Shaping an antibody Fv against a DUF4242 domain protein

The starting design was an antibody Fv modelled against a DUF4242 domain-containing protein from Alphaproteobacteria. Its heavy chain (HC) and light chain (LC) lay on either side of an acidic target loop, each reaching a neighboring strand.

Target: MSFRIEYLKETTCEDSVCHALVSHGKTLEAAEEEAFAGADLAKQRGATGFQIRHLNAVDKIVVIADFNVSRSG

Starting design: VH: QVQLVESGGGLVKPGGSLRLSCVSSGFTISDHSMSWVRQAPGGGLEWVANIKPFDDETYYVDSVKGRFTSSRDNTKNSLFLQLNSLRAEDTGIYYCTRRKSKEDNWGQGTLVTVSS VL: DVVLTQSPLSLPVILGQPASISCRSSQSLVVSYGNSLLNWFQQRPGQSPRRLIYKVSNRDSGVPERFSGSGSGTDFTLEISRVEAEDVGIYYCMQTLQRPITFGQGTKVEIK

A model of the two together, with the target as the first chain:
């Protein structure tokens, strides 16, 4: 499985992407951890959170998270 | 004051081409994702294309893939949509738009009529 | 594709009375952390569309408080608590969960 991490200036706007990468993770959980790990650099570009798309024919958004959201599982 | 102004619409025969322009003022177009949305004569809205600021990644709805190309010229603060191989079902008002949290911006639209 | 079905398609209203528009999605619009990706737009006669509501219930800047959105999952509602003459126009729901981004077919609001 492939995931695209899209860092957002505002998590209230899916178009506010300021940086993006294809995740190295093979699971959503791994992609989410990678997204949080990149937060400090993304914040330098004005990001306040991210969204994650499942890369398939429809590029469905599966996560939208503010950097301050609780991740307890 | 943010303004978006579209131009380049007109009457064209099936198979023809048009180039739509969108001039932005009040913000730097290269800093934002920009979109084209069209409205059919019956009122239906369709999100046609989106272009990202950092890598110019472009999305197109399937019905226009291979026929439409969106681009921008940052020196002119302008967004473009090249419409090729036009069909009757492409007829409509074409808007350029920017979405932000708590705000969106739309131009007035430019009319494209594809008719024999 | 995600299909959004609005009801009613035509809504005659009385000034000063409440009005309600429904939007049903062919699939859930929920993403992780509880967000639902449903938006509402208004298009007044002769004007470009204008977003009123994003993420179900959040009003854009300058949108009057008489507009409110609610719902979750697949069923969503736009309410106008007291209709004013300027509210005439067509209202659309729109989803951003997946590509292609899609709109409902529209609800035309007219004064009786």

Numbering is sequential along each chain, and residues without an HC or LC label belong to the target. HC Arg99 formed salt bridges with Glu14 and Asp15, HC Phe54 covered Val17 through Ala20, and LC CDR1 rested on Ile61 through Ala65. All structures and outcomes here were computed, and none was confirmed by experiment. Each variant was compared with the baseline, the best design up to that point.

The first variant combined HC Ser33→His, HC Asn50→His and HC Lys100→Tyr. The serine had hydrogen-bonded to the Asp15 backbone, the asparagine had grazed Asp15, and the lysine had brushed Glu10 and Cys13. The variant ranked lower. HC His33 lay against Asp15 and Val17 without the hydrogen bond, while the other new rings made little contact. Added bulk may have suited the loop poorly, but no single change could be blamed.

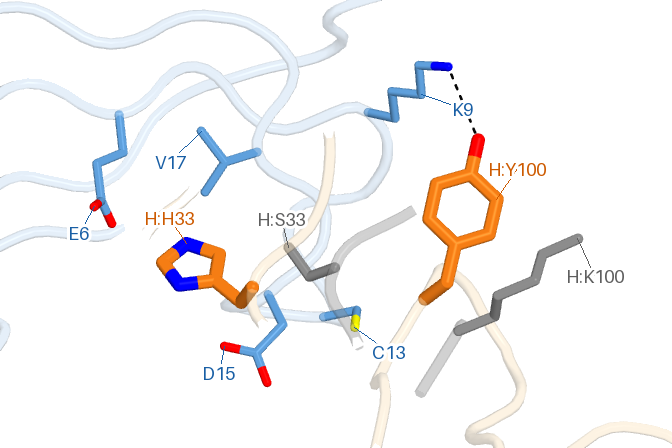
HC Ser33→His and HC Lys100→Tyr near target Lys9, Cys13, Asp15 and Val17, with old side chains gray, new ones orange and target residues blue. In every panel, a dashed line is a polar contact in that particular model; the text follows the consensus of the predictions, so the two can differ.

HC Lys52→Ile replaced a CDR2 lysine that only skimmed Asp15. This design was predicted to bind more tightly and became the baseline. The isoleucine packed against Asp15 and Val17, and HC Phe54 gained a backbone hydrogen bond with Val17. A nonpolar side chain probably covered the valine better than a flexible, charged one.

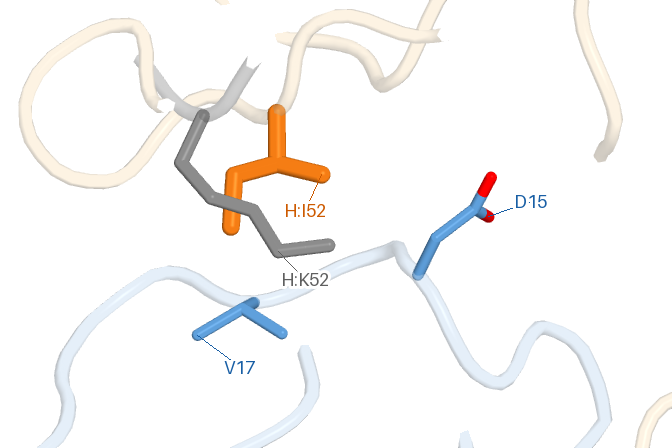
HC Lys52→Ile beside target Asp15 and Val17.

HC Glu57→Tyr altered a residue that, in the new baseline, formed a salt bridge with Arg4. The change was computed to be unfavorable. Tyrosine leaned on Arg4 and HC Asp55 took up the charge pairing, but nearby contacts with Asp15 and Val17 were lost. The glutamate may have helped hold CDR2 in place.

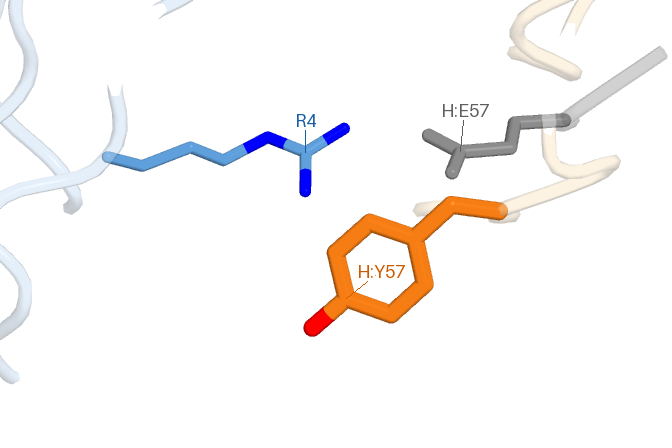
HC Glu57→Tyr beside target Arg4.

HC Phe54→Tyr was tried with LC Leu97→Tyr and LC Arg99→Gly. The phenylalanine had spanned Val17 through Ala20, the leucine had touched Lys60 and Ile61, and the arginine had sat near the like-charged Arg53. The result was expected to be a much weaker binder. HC Tyr54 hydrogen-bonded to the Ala20 backbone but let go of Val17 and Cys18, and LC Tyr97 no longer packed on Ile61. Those losses plausibly outweighed any relief of repulsion by the glycine. The baseline was kept.

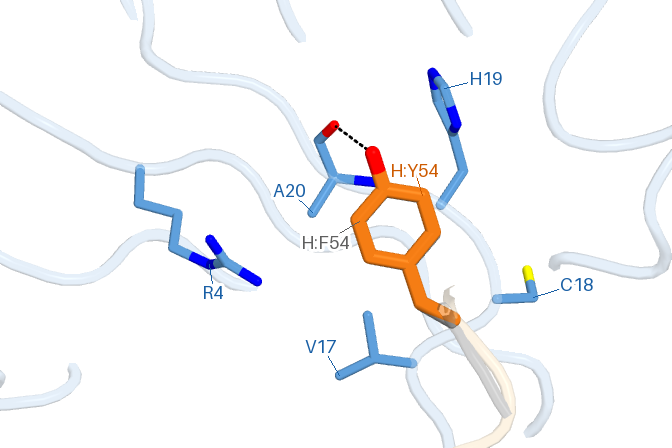
HC Phe54→Tyr with target Arg4 and Val17 through Ala20.

LC Val31→Pro changed a CDR1 residue nestled against Ile61 through Ile64. Predicted binding was far weaker. Proline reached only Ile61 and Val62, and HC contacts shifted as well. Its rigid ring probably could not fit this hydrophobic strand as valine did.

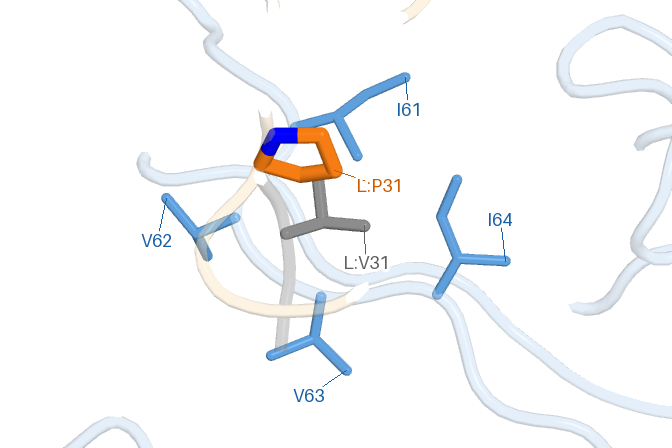
LC Val31→Pro against target Ile61 through Ile64.

Another variant joined HC Ile52→Val, LC Tyr33→Gly and LC Thr96→Ile. The isoleucine had contacted Asp15 and Val17, and the threonine had hydrogen-bonded to Glu14. The tyrosine had hydrogen-bonded to Glu32 while lying on Val63, Ala65, Val69 and Arg71. This combination ranked below the baseline. The valine fell short of Val17, the glycine held no stable contact, and LC Ile96 could not hydrogen-bond to Glu14. Any of these losses could have contributed.

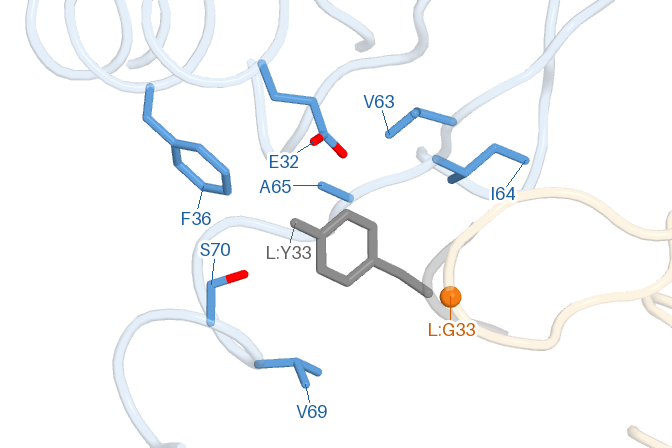
LC Tyr33→Gly near target Glu32, Val63, Ala65 and Val69.

HC Phe54→Leu, HC Tyr59→Asp and LC Lys55→Asn together changed the residue covering Val17 through Ala20, a tyrosine at the fringe of Arg4, and a lysine resting on Thr12. The ranking was essentially unchanged, so the baseline stayed. Leucine still touched Val17, His19 and Ala20, while the aspartate and asparagine made little or no contact. This suggested that HC position 54 did not require an aromatic ring.

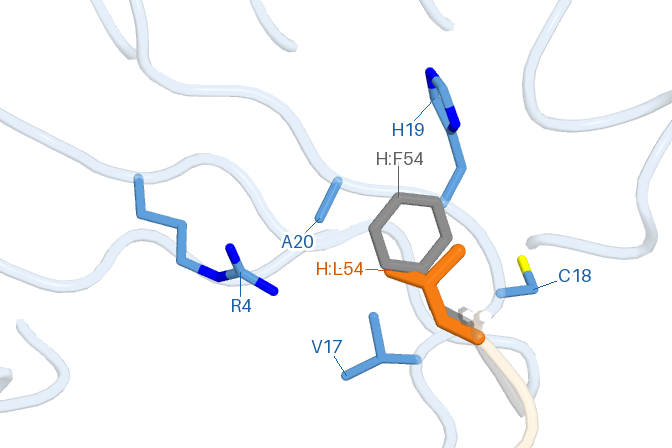
HC Phe54→Leu with target Arg4 and Val17 through Ala20.

HC Lys100→Phe exchanged a CDR3 residue that formed a salt bridge with Glu10 in the baseline. The change was computed to be neutral and was not kept. The ring packed against Glu10 instead, so the charge pair was apparently replaceable.

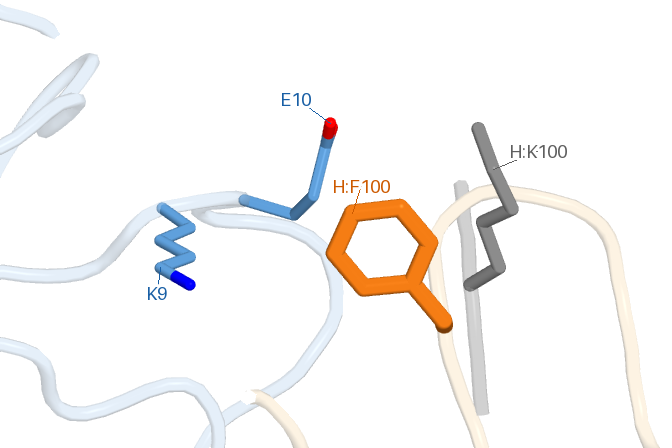
HC Lys100→Phe near target Lys9 and Glu10.

LC Tyr33→Arg returned to the tyrosine that bridged helical Glu32 and the patch around Val63. The variant was predicted to bind about as tightly as the baseline, which remained in place. Arginine formed a salt bridge with Glu32 and lay along Ile64 and Ala65. Like tyrosine, it offered a polar tip on a partly nonpolar body, which may explain the even trade.

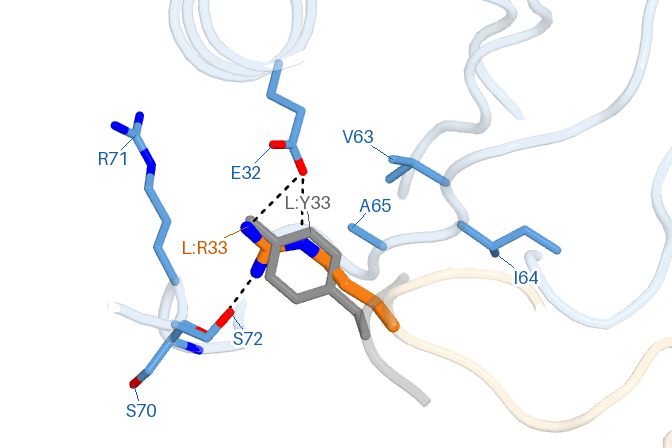
LC Tyr33→Arg near target Glu32 and Val63 through Ala65.

HC Tyr59→Ser shortened the side chain that grazed Arg4. This was expected to give a weaker binder. Serine made no lasting target contact, and the salt bridge from HC Lys100 to Glu10 disappeared. The contacts did not explain the result well, since aspartate at HC position 59 had been tolerated in combination.

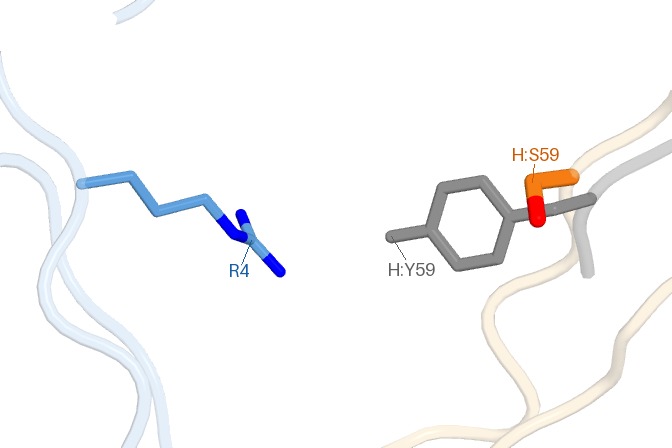
HC Tyr59→Ser near target Arg4.

LC Tyr33→Phe removed only the hydroxyl that hydrogen-bonded to Glu32. The design ranked far lower. The modelled pose shifted, leaving the ring in glancing contact with Ser72 and disturbing HC contacts with Asp15 and Val17. Together with the arginine result, this suggested that a polar link to Glu32 helped position the Fv.

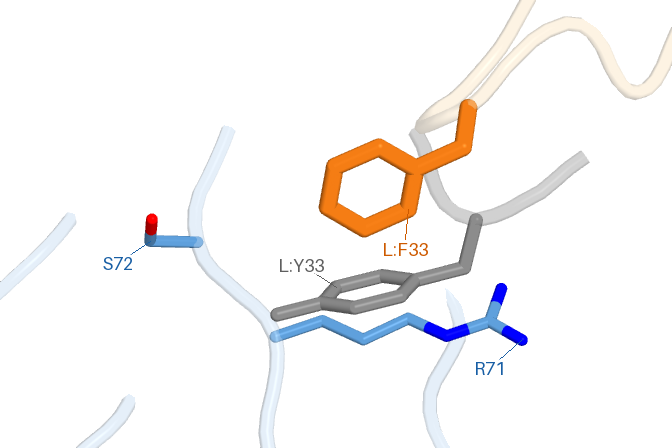
LC Tyr33→Phe near target Arg71 and Ser72, with the old binder laid onto the new pose.

HC Ser33→Gly deleted a CDR1 side chain that rested on Asp15. The change was computed to be favorable and was carried forward. Glycine scarcely touched Asp15, and no new contact accounted for the gain. Extra room or backbone freedom may have helped, which would fit the lower rank of the variant with histidine here.

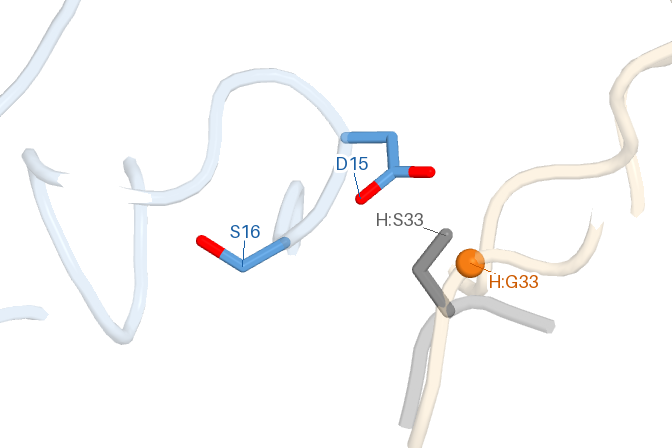
HC Ser33→Gly beside target Asp15 and Ser16.

LC Tyr54→Leu replaced a framework residue lying against Thr12. The design ranked about level with the baseline and was set aside. Leucine kept the contact, so simple nonpolar packing seemed sufficient there.

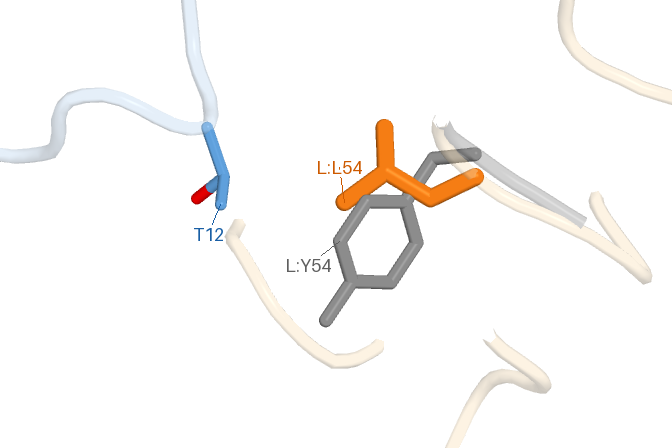
LC Tyr54→Leu beside target Thr12.

HC Pro53→Tyr, HC Phe54→Met and LC Leu37→Tyr were made together. The proline had lightly touched Asp15 and Val17, the phenylalanine had covered Val17 through Ala20, and the leucine had contacted Glu14, Ile61 and Ile64. This variant was expected to be a stronger binder and became the baseline. HC Tyr53 packed on Lys9 and Ser16 through Cys18, with a backbone hydrogen bond to Asp15, while methionine preserved the phenylalanine's contacts. LC Tyr37 kept the leucine's partners, reached Thr11 and Thr12, and hydrogen-bonded to Gln51 and the Thr11 backbone. The tyrosines plausibly filled unused space, although no change was tested alone.

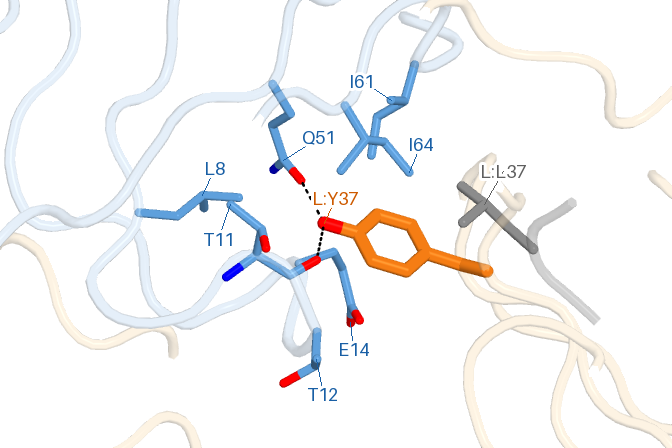
LC Leu37→Tyr among target Thr11, Thr12, Glu14, Gln51, Ile61 and Ile64.

HC Ile52→Met revisited the residue packed against Asp15 and Val17. Predicted binding hardly changed, and isoleucine was retained. Methionine touched the same residues, suggesting that nonpolar reach mattered more than branching.

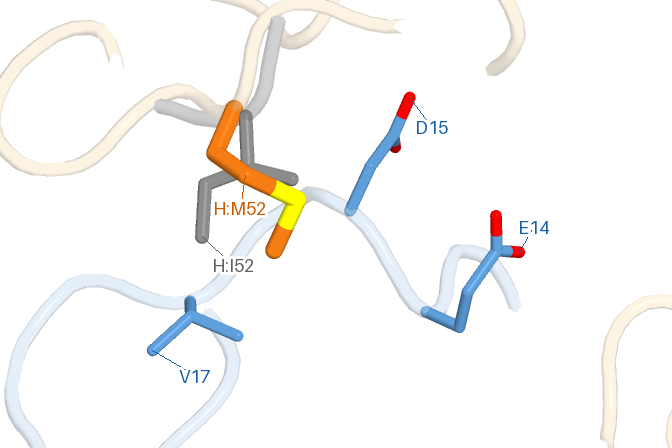
HC Ile52→Met near target Glu14, Asp15 and Val17.

The best design therefore carried HC Ser33→Gly, HC Lys52→Ile, HC Pro53→Tyr, HC Phe54→Met and LC Leu37→Tyr. It ranked far higher than the starting design, and its interface was predicted with confidence.

Final design: VH: QVQLVESGGGLVKPGGSLRLSCVSSGFTISDHGMSWVRQAPGGGLEWVANIIYMDDETYYVDSVKGRFTSSRDNTKNSLFLQLNSLRAEDTGIYYCTRRKSKEDNWGQGTLVTVSS VL: DVVLTQSPLSLPVILGQPASISCRSSQSLVVSYGNSYLNWFQQRPGQSPRRLIYKVSNRDSGVPERFSGSGSGTDFTLEISRVEAEDVGIYYCMQTLQRPITFGQGTKVEIK

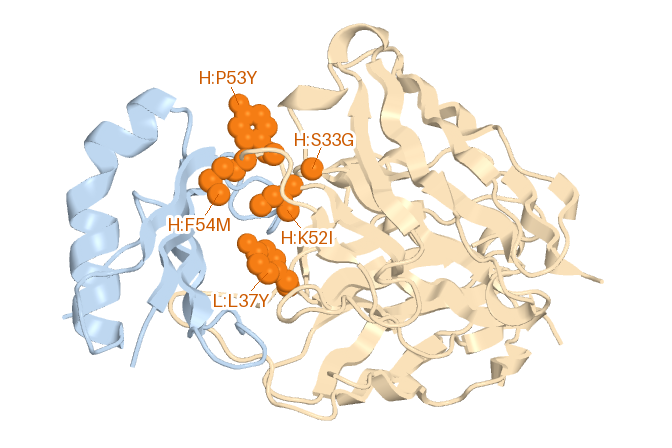
The whole final complex, with the target pale blue, the binder pale orange and side chains that differ from the start shown as orange spheres.

The predictions favored a binder that gripped the acidic loop and covered the hydrophobic surfaces beside it. On the HC side, that meant glycine at 33, a nonpolar residue at 52 long enough to reach Val17, and glutamate at 57 facing Arg4. HC Arg99, never varied, paired with Glu14 and Asp15. On the LC side, the predictions favored valine at 31 against the strand around Val63, and tyrosine or arginine at 33 to engage Glu32. Tyrosines at HC 53 and LC 37 were favored as a set with HC Met54, combining broad packing with hydrogen bonds. HC 100 and LC 54 tolerated the single substitutions tried. The changes to avoid were proline at LC 31, phenylalanine at LC 33, tyrosine at HC 57 and serine at HC 59, along with combinations that gave up packing on Val17.